# Minibinder mutants against an ArnR1-like winged helix-turn-helix domain

The target is the ArnR1-like winged helix-turn-helix domain-containing protein from Nitrososphaeria.

Target sequence: MNREPINEDINPIYLNVAITESILLACIKGSSFSEIEFHIPRIIPTSKAVLRKYMHHLINNSFISYNRIRKVYLIEANGWDLLYSIYSQRESLVSDYADLIIKVESNNYDLEYQDKRTGST

Starting binder sequence: NSLDFISFEILRIILREIFGFKREAKSLGKEEAKKEKKKLNKVFDKLIEENPESKDAILDFIKHAEKIFKAKQ

The two are predicted to dock like this:
Amino acid sequence: MNREPINEDINPIYLNVAITESILLACIKGSSFSEIEFHIPRIIPTSKAVLRKYMHHLINNSFISYNRIRKVYLIEANGWDLLYSIYSQRESLVSDYADLIIKVESNNYDLEYQDKRTGST
Amino acid sequence: NSLDFISFEILRIILREIFGFKREAKSLGKEEAKKEKKKLNKVFDKLIEENPESKDAILDFIKHAEKIFKAKQ
């Protein structure tokens, strides 16, 4: 792989692992946004503004969708792939979740440490 | 709600065990994979025993998760 290349054709999204995992888990059984706002901050420190931003990213990437009949967000097939990537890669990492991010790029999900990013994106 | 929090941890445990099994089973022979599957099932049995009011939900979720990950092989 190129050393720290700039991906001009790709717009990677960086998602905090703990926040992303928590939202995906909440959406397995189906959750309204109000339920997500109630449960997620009890698991990991976050704000409503951050959660809204994450919901937008997760919907736009088809990891979750909104079901208008049940009025809940539900995890999609891509979201299960994301969960699998998180749990598959996490066992090889020893750090706490707080600084772990997911780089989402063309259905590739790589875990990275957030600290010490110099001159990349 | 404490019940919802307990449900989150149950889902996390189930998924971690299934994903761990699928990763390890890829490198195992069939007899050893069967042994690991029995260990996995013991973990699920203990989880149900500790959360009896959630038994049906746990069993349904395990079935659902295993079906999804079988399809992704």

Every structure and every binding outcome below is computed, judged from modelled complexes and not measured in a laboratory.

## p.Asp4Arg + p.Leu15Val + p.Phe19Tyr

With the starting design as the template, would ordering p.Asp4Arg + p.Leu15Val + p.Phe19Tyr give me a better binder than I have now?

Prediction: No, a worse binder. In the template, loop residue Asp4 has no lasting contact, while Leu15 and Phe19 on helix 1 lie against the target's Tyr87, Phe19 also reaching Leu83 and Tyr84. Val15 adds Leu25, and Tyr19 gains a hydrogen bond to the backbone of Ser88 but gives up Leu83. Arg4 lands near the target's Arg70, and that like charge may contribute to the loss. The whole pose shifts, so no single mutation can be blamed. The template stays.

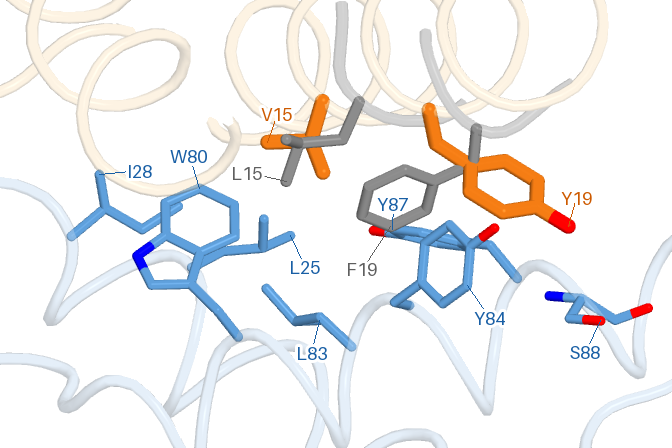
Close-up of p.Phe19Tyr and p.Leu15Val, with the old side chains gray, the new ones orange and target residues including Leu25, Tyr84, Tyr87 and Ser88 blue. Each close-up shows one of several predicted models, with close polar atoms joined by dashes; the text follows the consensus of the predictions, so the two can differ.

## p.Arg16Lys + p.Phe19Leu + p.Ile68Phe

Hypothetically, would p.Arg16Lys + p.Phe19Leu + p.Ile68Phe make this binder worse at binding the target or better?

Prediction: Worse. Arg16, on helix 1, rests on the target's Tyr87 and hydrogen-bonds to Tyr97; Lys16 does neither. Leu19 keeps Tyr84 and Tyr87 but loses Leu83, plausibly because it is smaller than phenylalanine. On helix 3, Phe68 covers the target's Trp80 just as Ile68 did. The three mutations arrive together, so their shares remain unknown, and the template is unchanged.

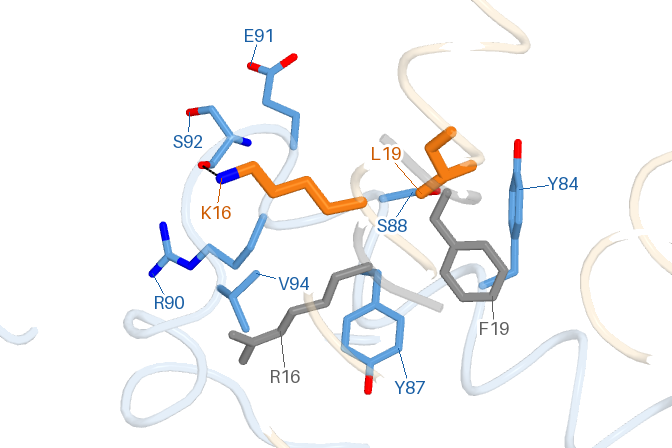
Close-up of p.Arg16Lys and p.Phe19Leu beside target residues including Tyr84, Tyr87, Ser88 and Arg90.

## p.Phe8Lys

I would appreciate it if you could let me know whether the p.Phe8Lys substitution tends to improve or spoil binding to the target.

Prediction: It tends to spoil it, and by a large margin. Phe8, on helix 1, sits among the target's Ser22, Leu25, Ala26, Ile40 and Ile43, a mostly greasy pocket. The mutant's modelled pose is too uncertain for its contacts to be read. Still, this is a lone mutation, and the likely reason is simple: lysine brings a positive charge where the target offers mainly hydrophobic side chains. The template keeps Phe8.

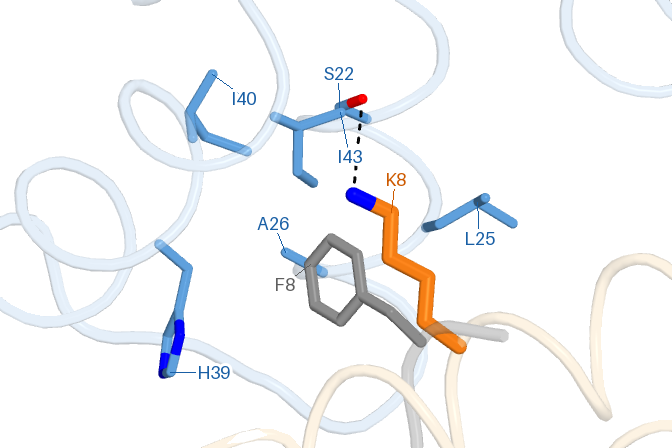
Close-up of p.Phe8Lys, with target residues Ser22, Leu25, Ala26, His39, Ile40 and Ile43.

## p.Arg16Thr

Might the p.Arg16Thr variant be expected to bind the target more poorly?

Prediction: No; binding should be similar. Arg16 gives up its hydrogen bond to the target's Tyr97 and most of its contact with Tyr87, which Thr16 only grazes. The arginine also sits near the target's Arg90, so losing that like charge may offset what is lost. Elsewhere, the binder's Leu3 settles against the target's Ala26. A sideways result is not carried forward, so Arg16 remains.

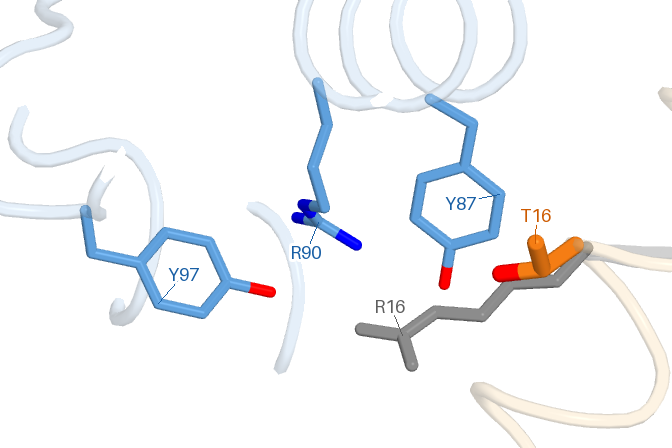
Close-up of p.Arg16Thr, with target residues Tyr87, Arg90 and Tyr97.

## p.Phe69Lys

For binding to the target, is the p.Phe69Lys variant an upgrade or a downgrade?

Prediction: Neither; a sideways move. Phe69, near the end of helix 3, lies on the target's Trp80, and Lys69 finds no lasting partner. An aromatic contact vanishes at no visible cost, which suggests that it adds little to the predicted binding. Compare Phe8, where the same swap to lysine is heavily penalized. The template keeps Phe69.

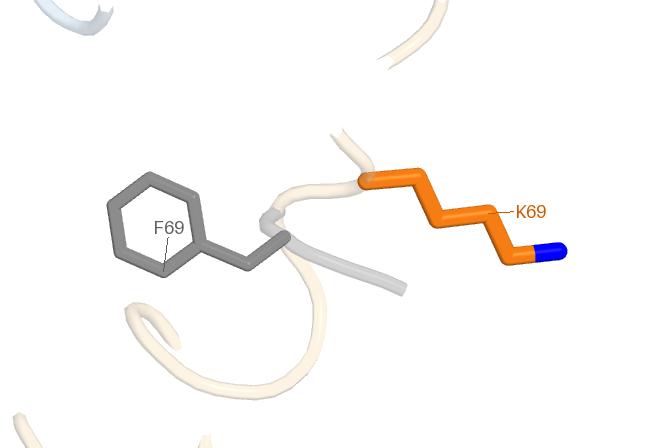
Close-up of p.Phe69Lys, the old binder laid onto the new pose, with no target residue close enough to be drawn.

## p.Leu15Phe

Would ordering p.Leu15Phe give me a better binder than I have now?

Prediction: No, a worse binder. Leu15 faces the target's Tyr87 from the middle of helix 1. Phenylalanine is also hydrophobic, so lost greasiness is an unlikely culprit; its greater bulk may be harder to fit. The mutant's pose is too poorly determined to test that idea. Since nothing else changes, the penalty does belong to this mutation, and Leu15 stays in the template.

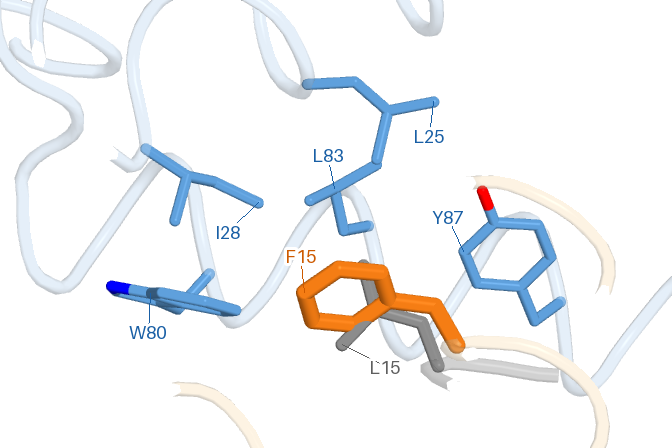
Close-up of p.Leu15Phe, with target residues Leu25, Ile28, Trp80, Leu83 and Tyr87.

## p.Leu15Phe + p.Arg16Met + p.Phe19Glu + p.Ile68Thr

Hypothetically, would p.Leu15Phe + p.Arg16Met + p.Phe19Glu + p.Ile68Thr make this binder worse at binding the target or better?

Prediction: Far worse. Three of these positions are on helix 1, and Ile68 is on helix 3 against the target's Trp80. Phe15 is already predicted to hurt alone. Glu19 also places a negative charge where Phe19 had met Leu83, Tyr84 and Tyr87, a plausible further cost. No reliable pose exists for the mutant, so the damage cannot be divided among the four. The template is untouched.

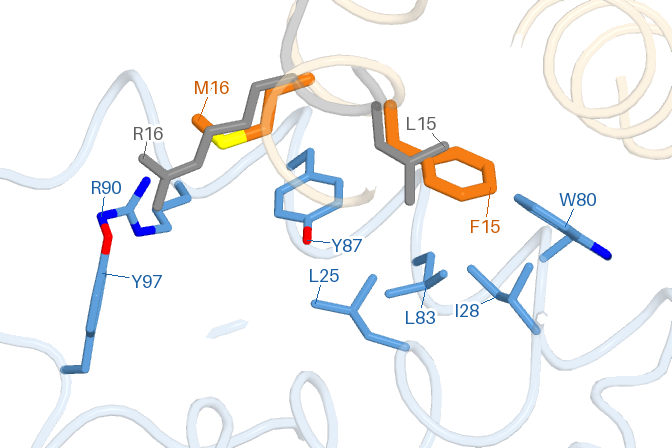
Close-up of p.Leu15Phe and p.Arg16Met, the variant laid onto the earlier design's pose, with target residues including Trp80, Tyr87, Arg90 and Tyr97.

## p.Leu15Ile + p.His64Leu + p.Phe69Leu

I would appreciate it if you could let me know whether the p.Leu15Ile + p.His64Leu + p.Phe69Leu substitution tends to improve or spoil binding to the target.

Prediction: Seems to do neither. Ile15 keeps Tyr87 and adds the target's Leu25, Ile28 and Trp80. On helix 3, Leu64 brushes Ile28, while Leu69 trades Trp80 for a faint touch on Tyr84. Phe61 also reaches the target's Lys29. Ile15 is as greasy as leucine and similar in size, which may be why it is tolerated, though its partners could be masking an effect. The template stands.

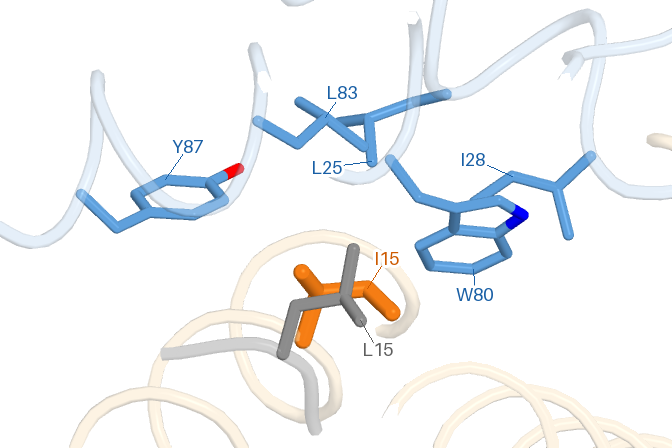
Close-up of p.Leu15Ile, with target residues Leu25, Ile28, Trp80, Leu83 and Tyr87.

## p.Asn1His + p.Ser7His + p.Phe8Gln + p.Phe19Met

Might the p.Asn1His + p.Ser7His + p.Phe8Gln + p.Phe19Met variant be expected to bind the target more poorly?

Prediction: Yes, poorer binding is expected. Gln8 hydrogen-bonds to the backbone of the target's Ser22 and keeps Leu25, but leaves Ala26, Ile40 and Ile43. A polar side chain probably suits that greasy pocket less well than Phe8. Met19 holds Tyr84 and Tyr87 and gains Ser88 while losing Leu83. His1 only grazes Glu35, and His7 finds nothing. The pose also moves, so the blame is shared, and the template is retained.

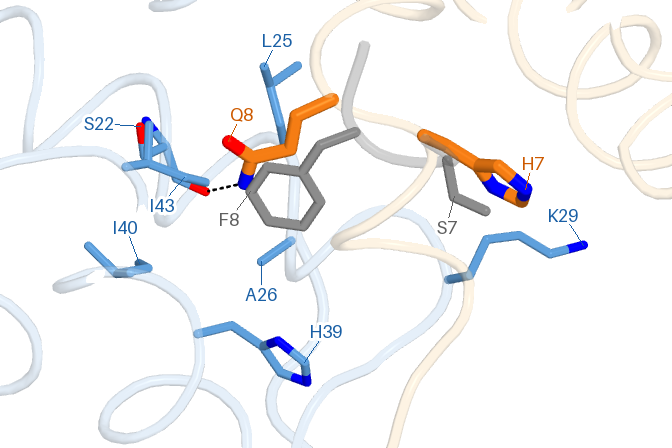
Close-up of p.Phe8Gln and p.Ser7His, with target residues including Ser22, Leu25, Ala26, Ile40 and Ile43.

## p.Leu11Tyr + p.Leu15Lys + p.Lys72Gln

For binding to the target, is the p.Leu11Tyr + p.Leu15Lys + p.Lys72Gln variant an upgrade or a downgrade?

Prediction: A downgrade, and a large one. In the template, Leu11 lightly touches the target's Leu25, Leu15 covers Tyr87, and Lys72 on helix 3 forms a salt bridge with Asp81. Glutamine is uncharged and cannot keep that salt bridge, one likely loss among several. The mutant's pose is unclear, so the contributions cannot be separated. The template remains in place.

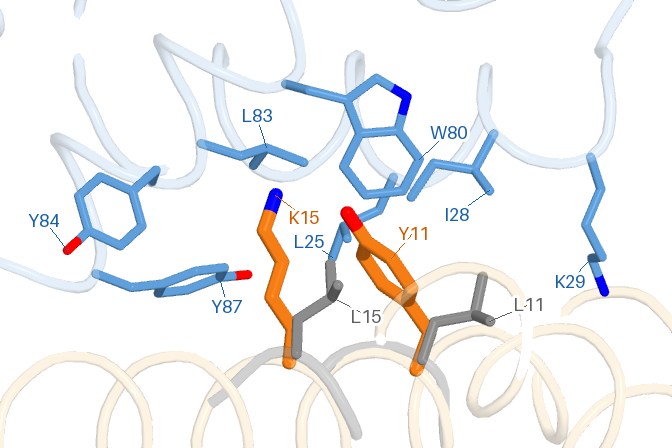
Close-up of p.Leu15Lys and p.Leu11Tyr, the variant laid onto the earlier design's pose, with target residues including Leu25, Ile28, Trp80 and Tyr87.

## p.Asn1Val + p.Arg16Met + p.Phe19Tyr + p.Phe61Leu

Would ordering p.Asn1Val + p.Arg16Met + p.Phe19Tyr + p.Phe61Leu give me a better binder than I have now?

Prediction: No, a worse binder. Asn1 has no lasting contact to lose. Arg16 and Phe19 meet the target's Tyr87, and Phe61, on helix 3, covers Ile28. Leucine at 61 is still hydrophobic but smaller, so it may cover less. With an unreliable pose and four mutations at once, nothing firmer can be said, and the template holds.

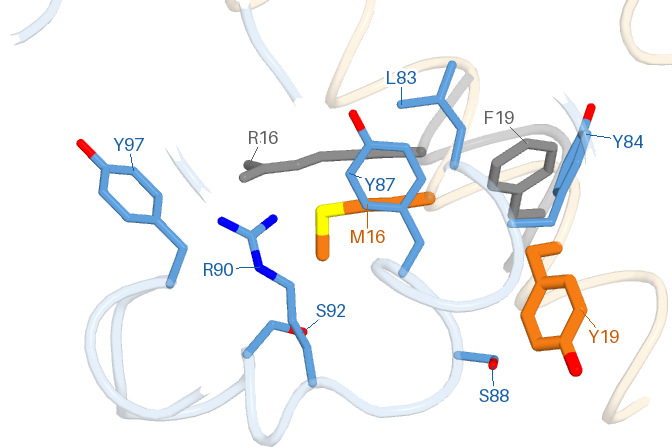
Close-up of p.Phe19Tyr and p.Arg16Met, with target residues including Leu83, Tyr84, Tyr87, Arg90 and Tyr97.

## p.Phe69Met

Hypothetically, would p.Phe69Met make this binder worse at binding the target or better?

Prediction: Better. This is a single mutation on helix 3, so the gain is its own. Yet the contacts do not explain it: Phe69 rests on the target's Trp80, whereas Met69 has no lasting contact in this model. The mutant becomes the new template, carrying Met69.

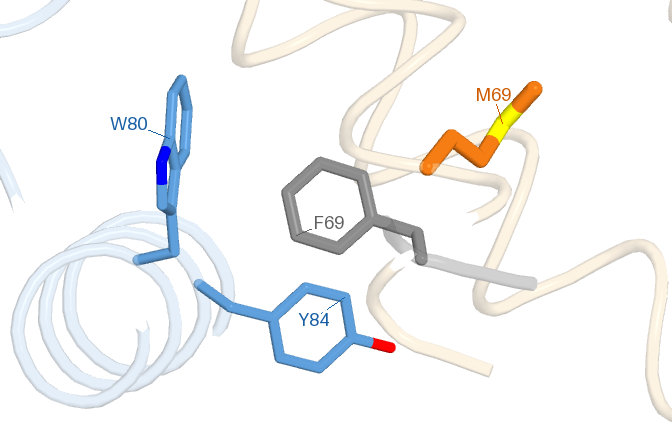
Close-up of p.Phe69Met, with target residues Trp80 and Tyr84.

## p.His64Leu + p.Ile68Val + p.Lys70Glu + p.Lys72Arg

I would appreciate it if you could let me know whether the p.His64Leu + p.Ile68Val + p.Lys70Glu + p.Lys72Arg substitution tends to improve or spoil binding to the target.

Prediction: It tends to improve it. All four positions lie on helix 3, and the contacts change little. Leu64 grazes the target's Ile28 and Trp80 as His64 did, Val68 stays on Trp80, and residue 70 touches nothing either way. Arg72 keeps the salt bridge with Asp81, as its positive charge allows, but leaves Tyr84. Which mutation helps is unresolved. All four join Met69 in the new template.

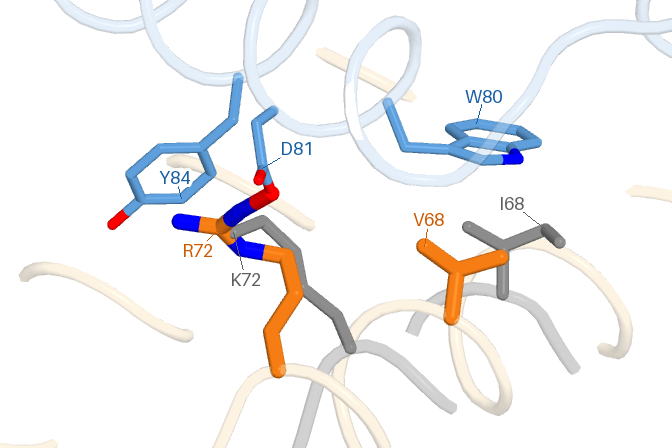
Close-up of p.Lys72Arg and p.Ile68Val, with target residues Trp80, Asp81 and Tyr84.

## p.Ser2Ala + p.Leu15Met + p.Leu64Gln

Might the p.Ser2Ala + p.Leu15Met + p.Leu64Gln variant be expected to bind the target more poorly?

Prediction: Yes, far poorer binding is expected. The contacts barely hint at it: Met15 keeps Tyr87 and adds Trp80, Ala2 brushes the target's Lys29, and Gln64 grazes the same Ile28 and Trp80 as Leu64. Met69 does lose Tyr84, and Arg16 again sits near the target's Arg90. Gln64 is polar beside hydrophobic neighbors, which may count against it. The template does not change.

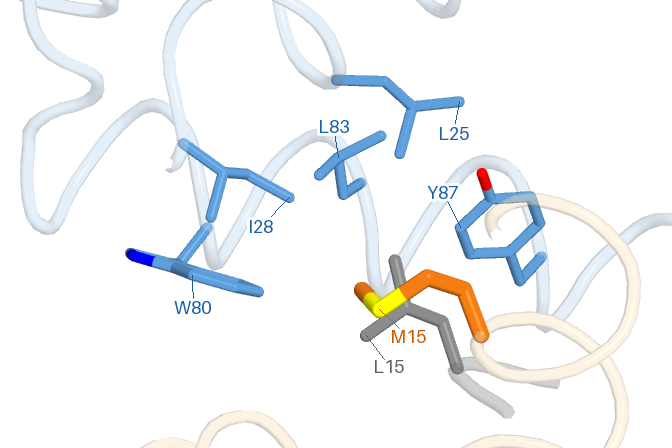
Close-up of p.Leu15Met, with target residues Leu25, Ile28, Trp80, Leu83 and Tyr87.

## p.Phe5Asn + p.Leu15Met + p.Arg16Ala + p.Phe19Leu

For binding to the target, is the p.Phe5Asn + p.Leu15Met + p.Arg16Ala + p.Phe19Leu variant an upgrade or a downgrade?

Prediction: A downgrade, again a large one. Leu19 keeps the target's Tyr84 and Tyr87 but drops Trp80 and Leu83, consistent with a smaller side chain covering less. Asn5 loses a light touch on Ile43, and Ala16 loses the hydrogen bond to Tyr97. Met15 still covers Tyr87. The mutations cannot be ranked against one another, and the template persists.

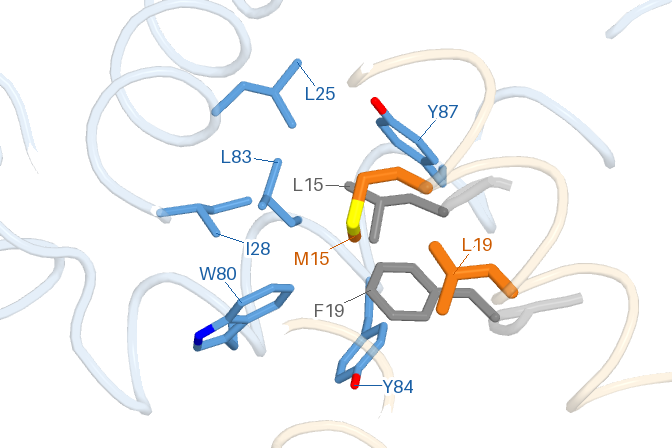
Close-up of p.Phe19Leu and p.Leu15Met, with target residues including Trp80, Leu83, Tyr84 and Tyr87.

## p.Leu11Met + p.Gly20Lys + p.Lys22His

Would ordering p.Leu11Met + p.Gly20Lys + p.Lys22His give me a better binder than I have now?

Prediction: Yes, a better binder. All three positions are on helix 1. Met11 keeps the target's Leu25 and adds Ile28. Lys20 lies against Glu91, where opposite charges plausibly help, while Gly20 had no side chain to offer. His22 grazes Tyr84. Nearby, Leu15 gains Trp80 and Arg23 gains Tyr84, though Arg16 leaves Tyr87. The credit belongs to the group, and all three mutations enter the new template.

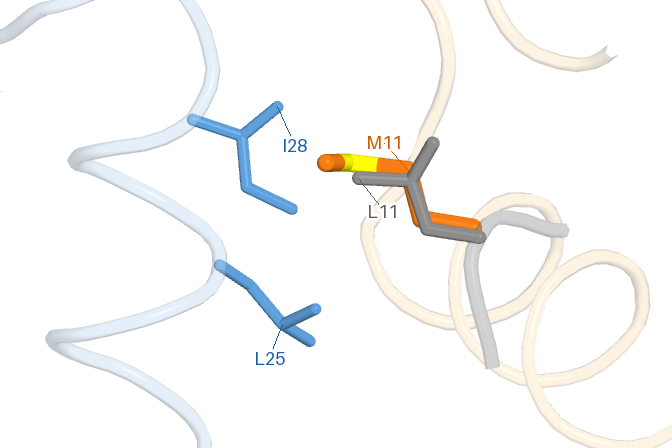
Close-up of p.Leu11Met, with target residues Leu25 and Ile28.

## p.Leu15Phe + p.Lys20Phe + p.His22Leu + p.Val68Phe

Hypothetically, would p.Leu15Phe + p.Lys20Phe + p.His22Leu + p.Val68Phe make this binder worse at binding the target or better?

Prediction: Far worse. Phe15 actually touches more of the target, adding Leu25 and Leu83 to Trp80 and Tyr87. But Phe20 abandons Glu91, having no charge to pair with it, and Phe68 no longer reaches Trp80. Met11 loses Ile28, and Arg12 loses Leu25. More contact at one position evidently does not rescue the whole. The template survives intact.

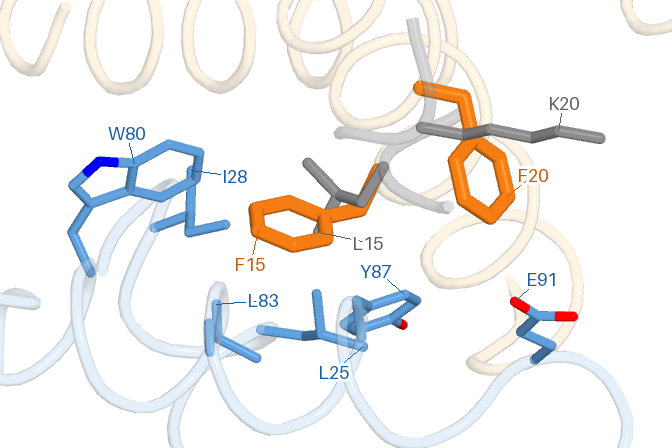
Close-up of p.Leu15Phe and p.Lys20Phe, with target residues including Leu25, Trp80, Tyr87 and Glu91.

## p.Met69Arg

I would appreciate it if you could let me know whether the p.Met69Arg substitution tends to improve or spoil binding to the target.

Prediction: It tends to spoil it. In the current template Met69 lies on the target's Tyr84, and Arg69 does too, so that contact alone cannot explain the drop. Met11 loses Ile28, while Arg16 regains Tyr87. A charged side chain may simply be less at ease here than an uncharged, greasy one. The mutation acts alone, so the penalty is its own, and Met69 stays.

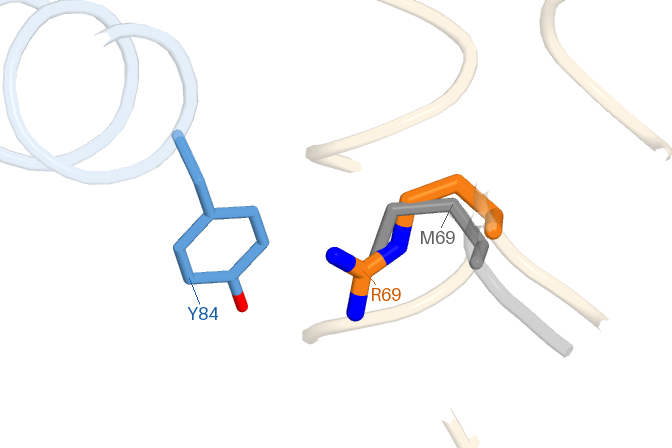
Close-up of p.Met69Arg, with target residue Tyr84.

## p.Arg12Leu + p.Ala57Gln + p.Met69Phe

Might the p.Arg12Leu + p.Ala57Gln + p.Met69Phe variant be expected to bind the target more poorly?

Prediction: Yes, far poorer binding is expected. Arg12, on helix 1, forms a salt bridge with the target's Glu21. Leu12 still touches Glu21 and Leu25, but without a charge it cannot form that bridge, a likely part of the cost. Gln57 loses a faint touch on Lys29, and Phe69 stays on Tyr84. The pose shifts, Leu15 leaves Tyr87, and Arg23 loses its hydrogen bond to Ser88. The three effects remain tangled, and the template is kept.

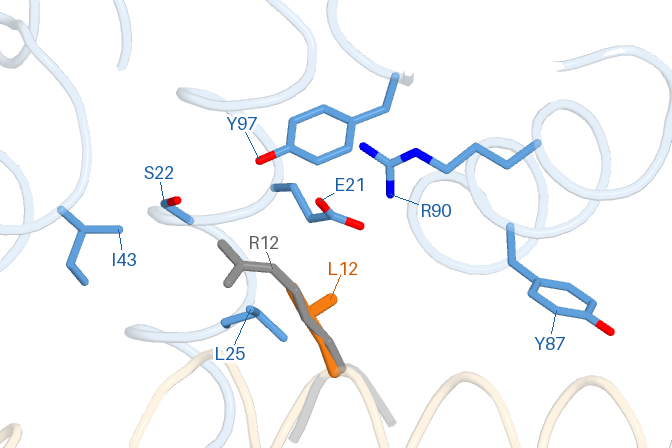
Close-up of p.Arg12Leu, with target residues including Glu21, Leu25, Tyr87 and Tyr97.

## The final template

The best design is the template carrying p.Leu11Met + p.Gly20Lys + p.Lys22His + p.His64Leu + p.Ile68Val + p.Phe69Met + p.Lys70Glu + p.Lys72Arg. It is predicted to be a far better binder than the starting design.

Final binder sequence: NSLDFISFEIMRIILREIFKFHREAKSLGKEEAKKEKKKLNKVFDKLIEENPESKDAILDFIKLAEKVMEARQ

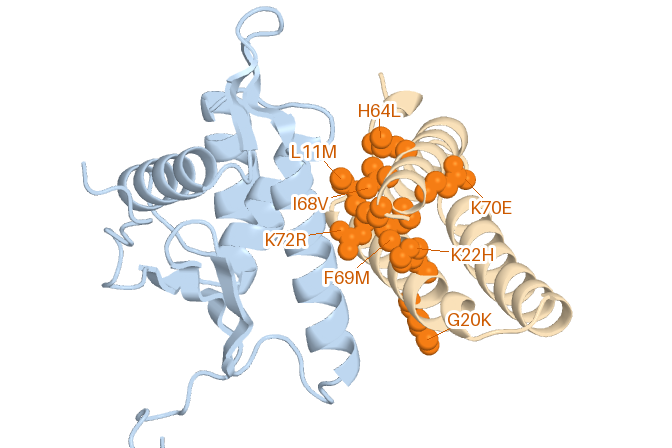
The whole final complex, with the target pale blue, the binder pale orange and the side chains that differ from the start shown as orange spheres.

## What this target wants from a binder

What do the predictions favor? Above all, a hydrophobic helix 1. Position 8 wants phenylalanine among the target's Leu25, Ala26 and Ile43; lysine alone is heavily penalized, and glutamine appears only in a worse group. Position 15 favors leucine on Trp80 and Tyr87. Phenylalanine alone is worse, valine, methionine and lysine occur only in losing groups, and isoleucine passes in one neutral group. Position 19 keeps phenylalanine, since every group that replaces it loses, though it is never tested alone. Methionine at 11 arrives with a winning group.

Around this core, charges should oppose the target's. Arg12 pairs with Glu21, Arg23 and Lys20 face Glu91, and Arg72 pairs with Asp81. Support for these is suggestive, because none is isolated and Arg23 is never varied. Arg16 looks dispensable, as threonine alone is neutral.

On helix 3, Phe61 covers Ile28 and Val68 covers Trp80, both judged only within groups. Position 69 prefers methionine: it beats phenylalanine in a direct swap, and arginine is worse than methionine. What should be avoided? Charge in the greasy pocket around position 8, extra bulk at 15, and the assumption that more contacts always mean better predicted binding.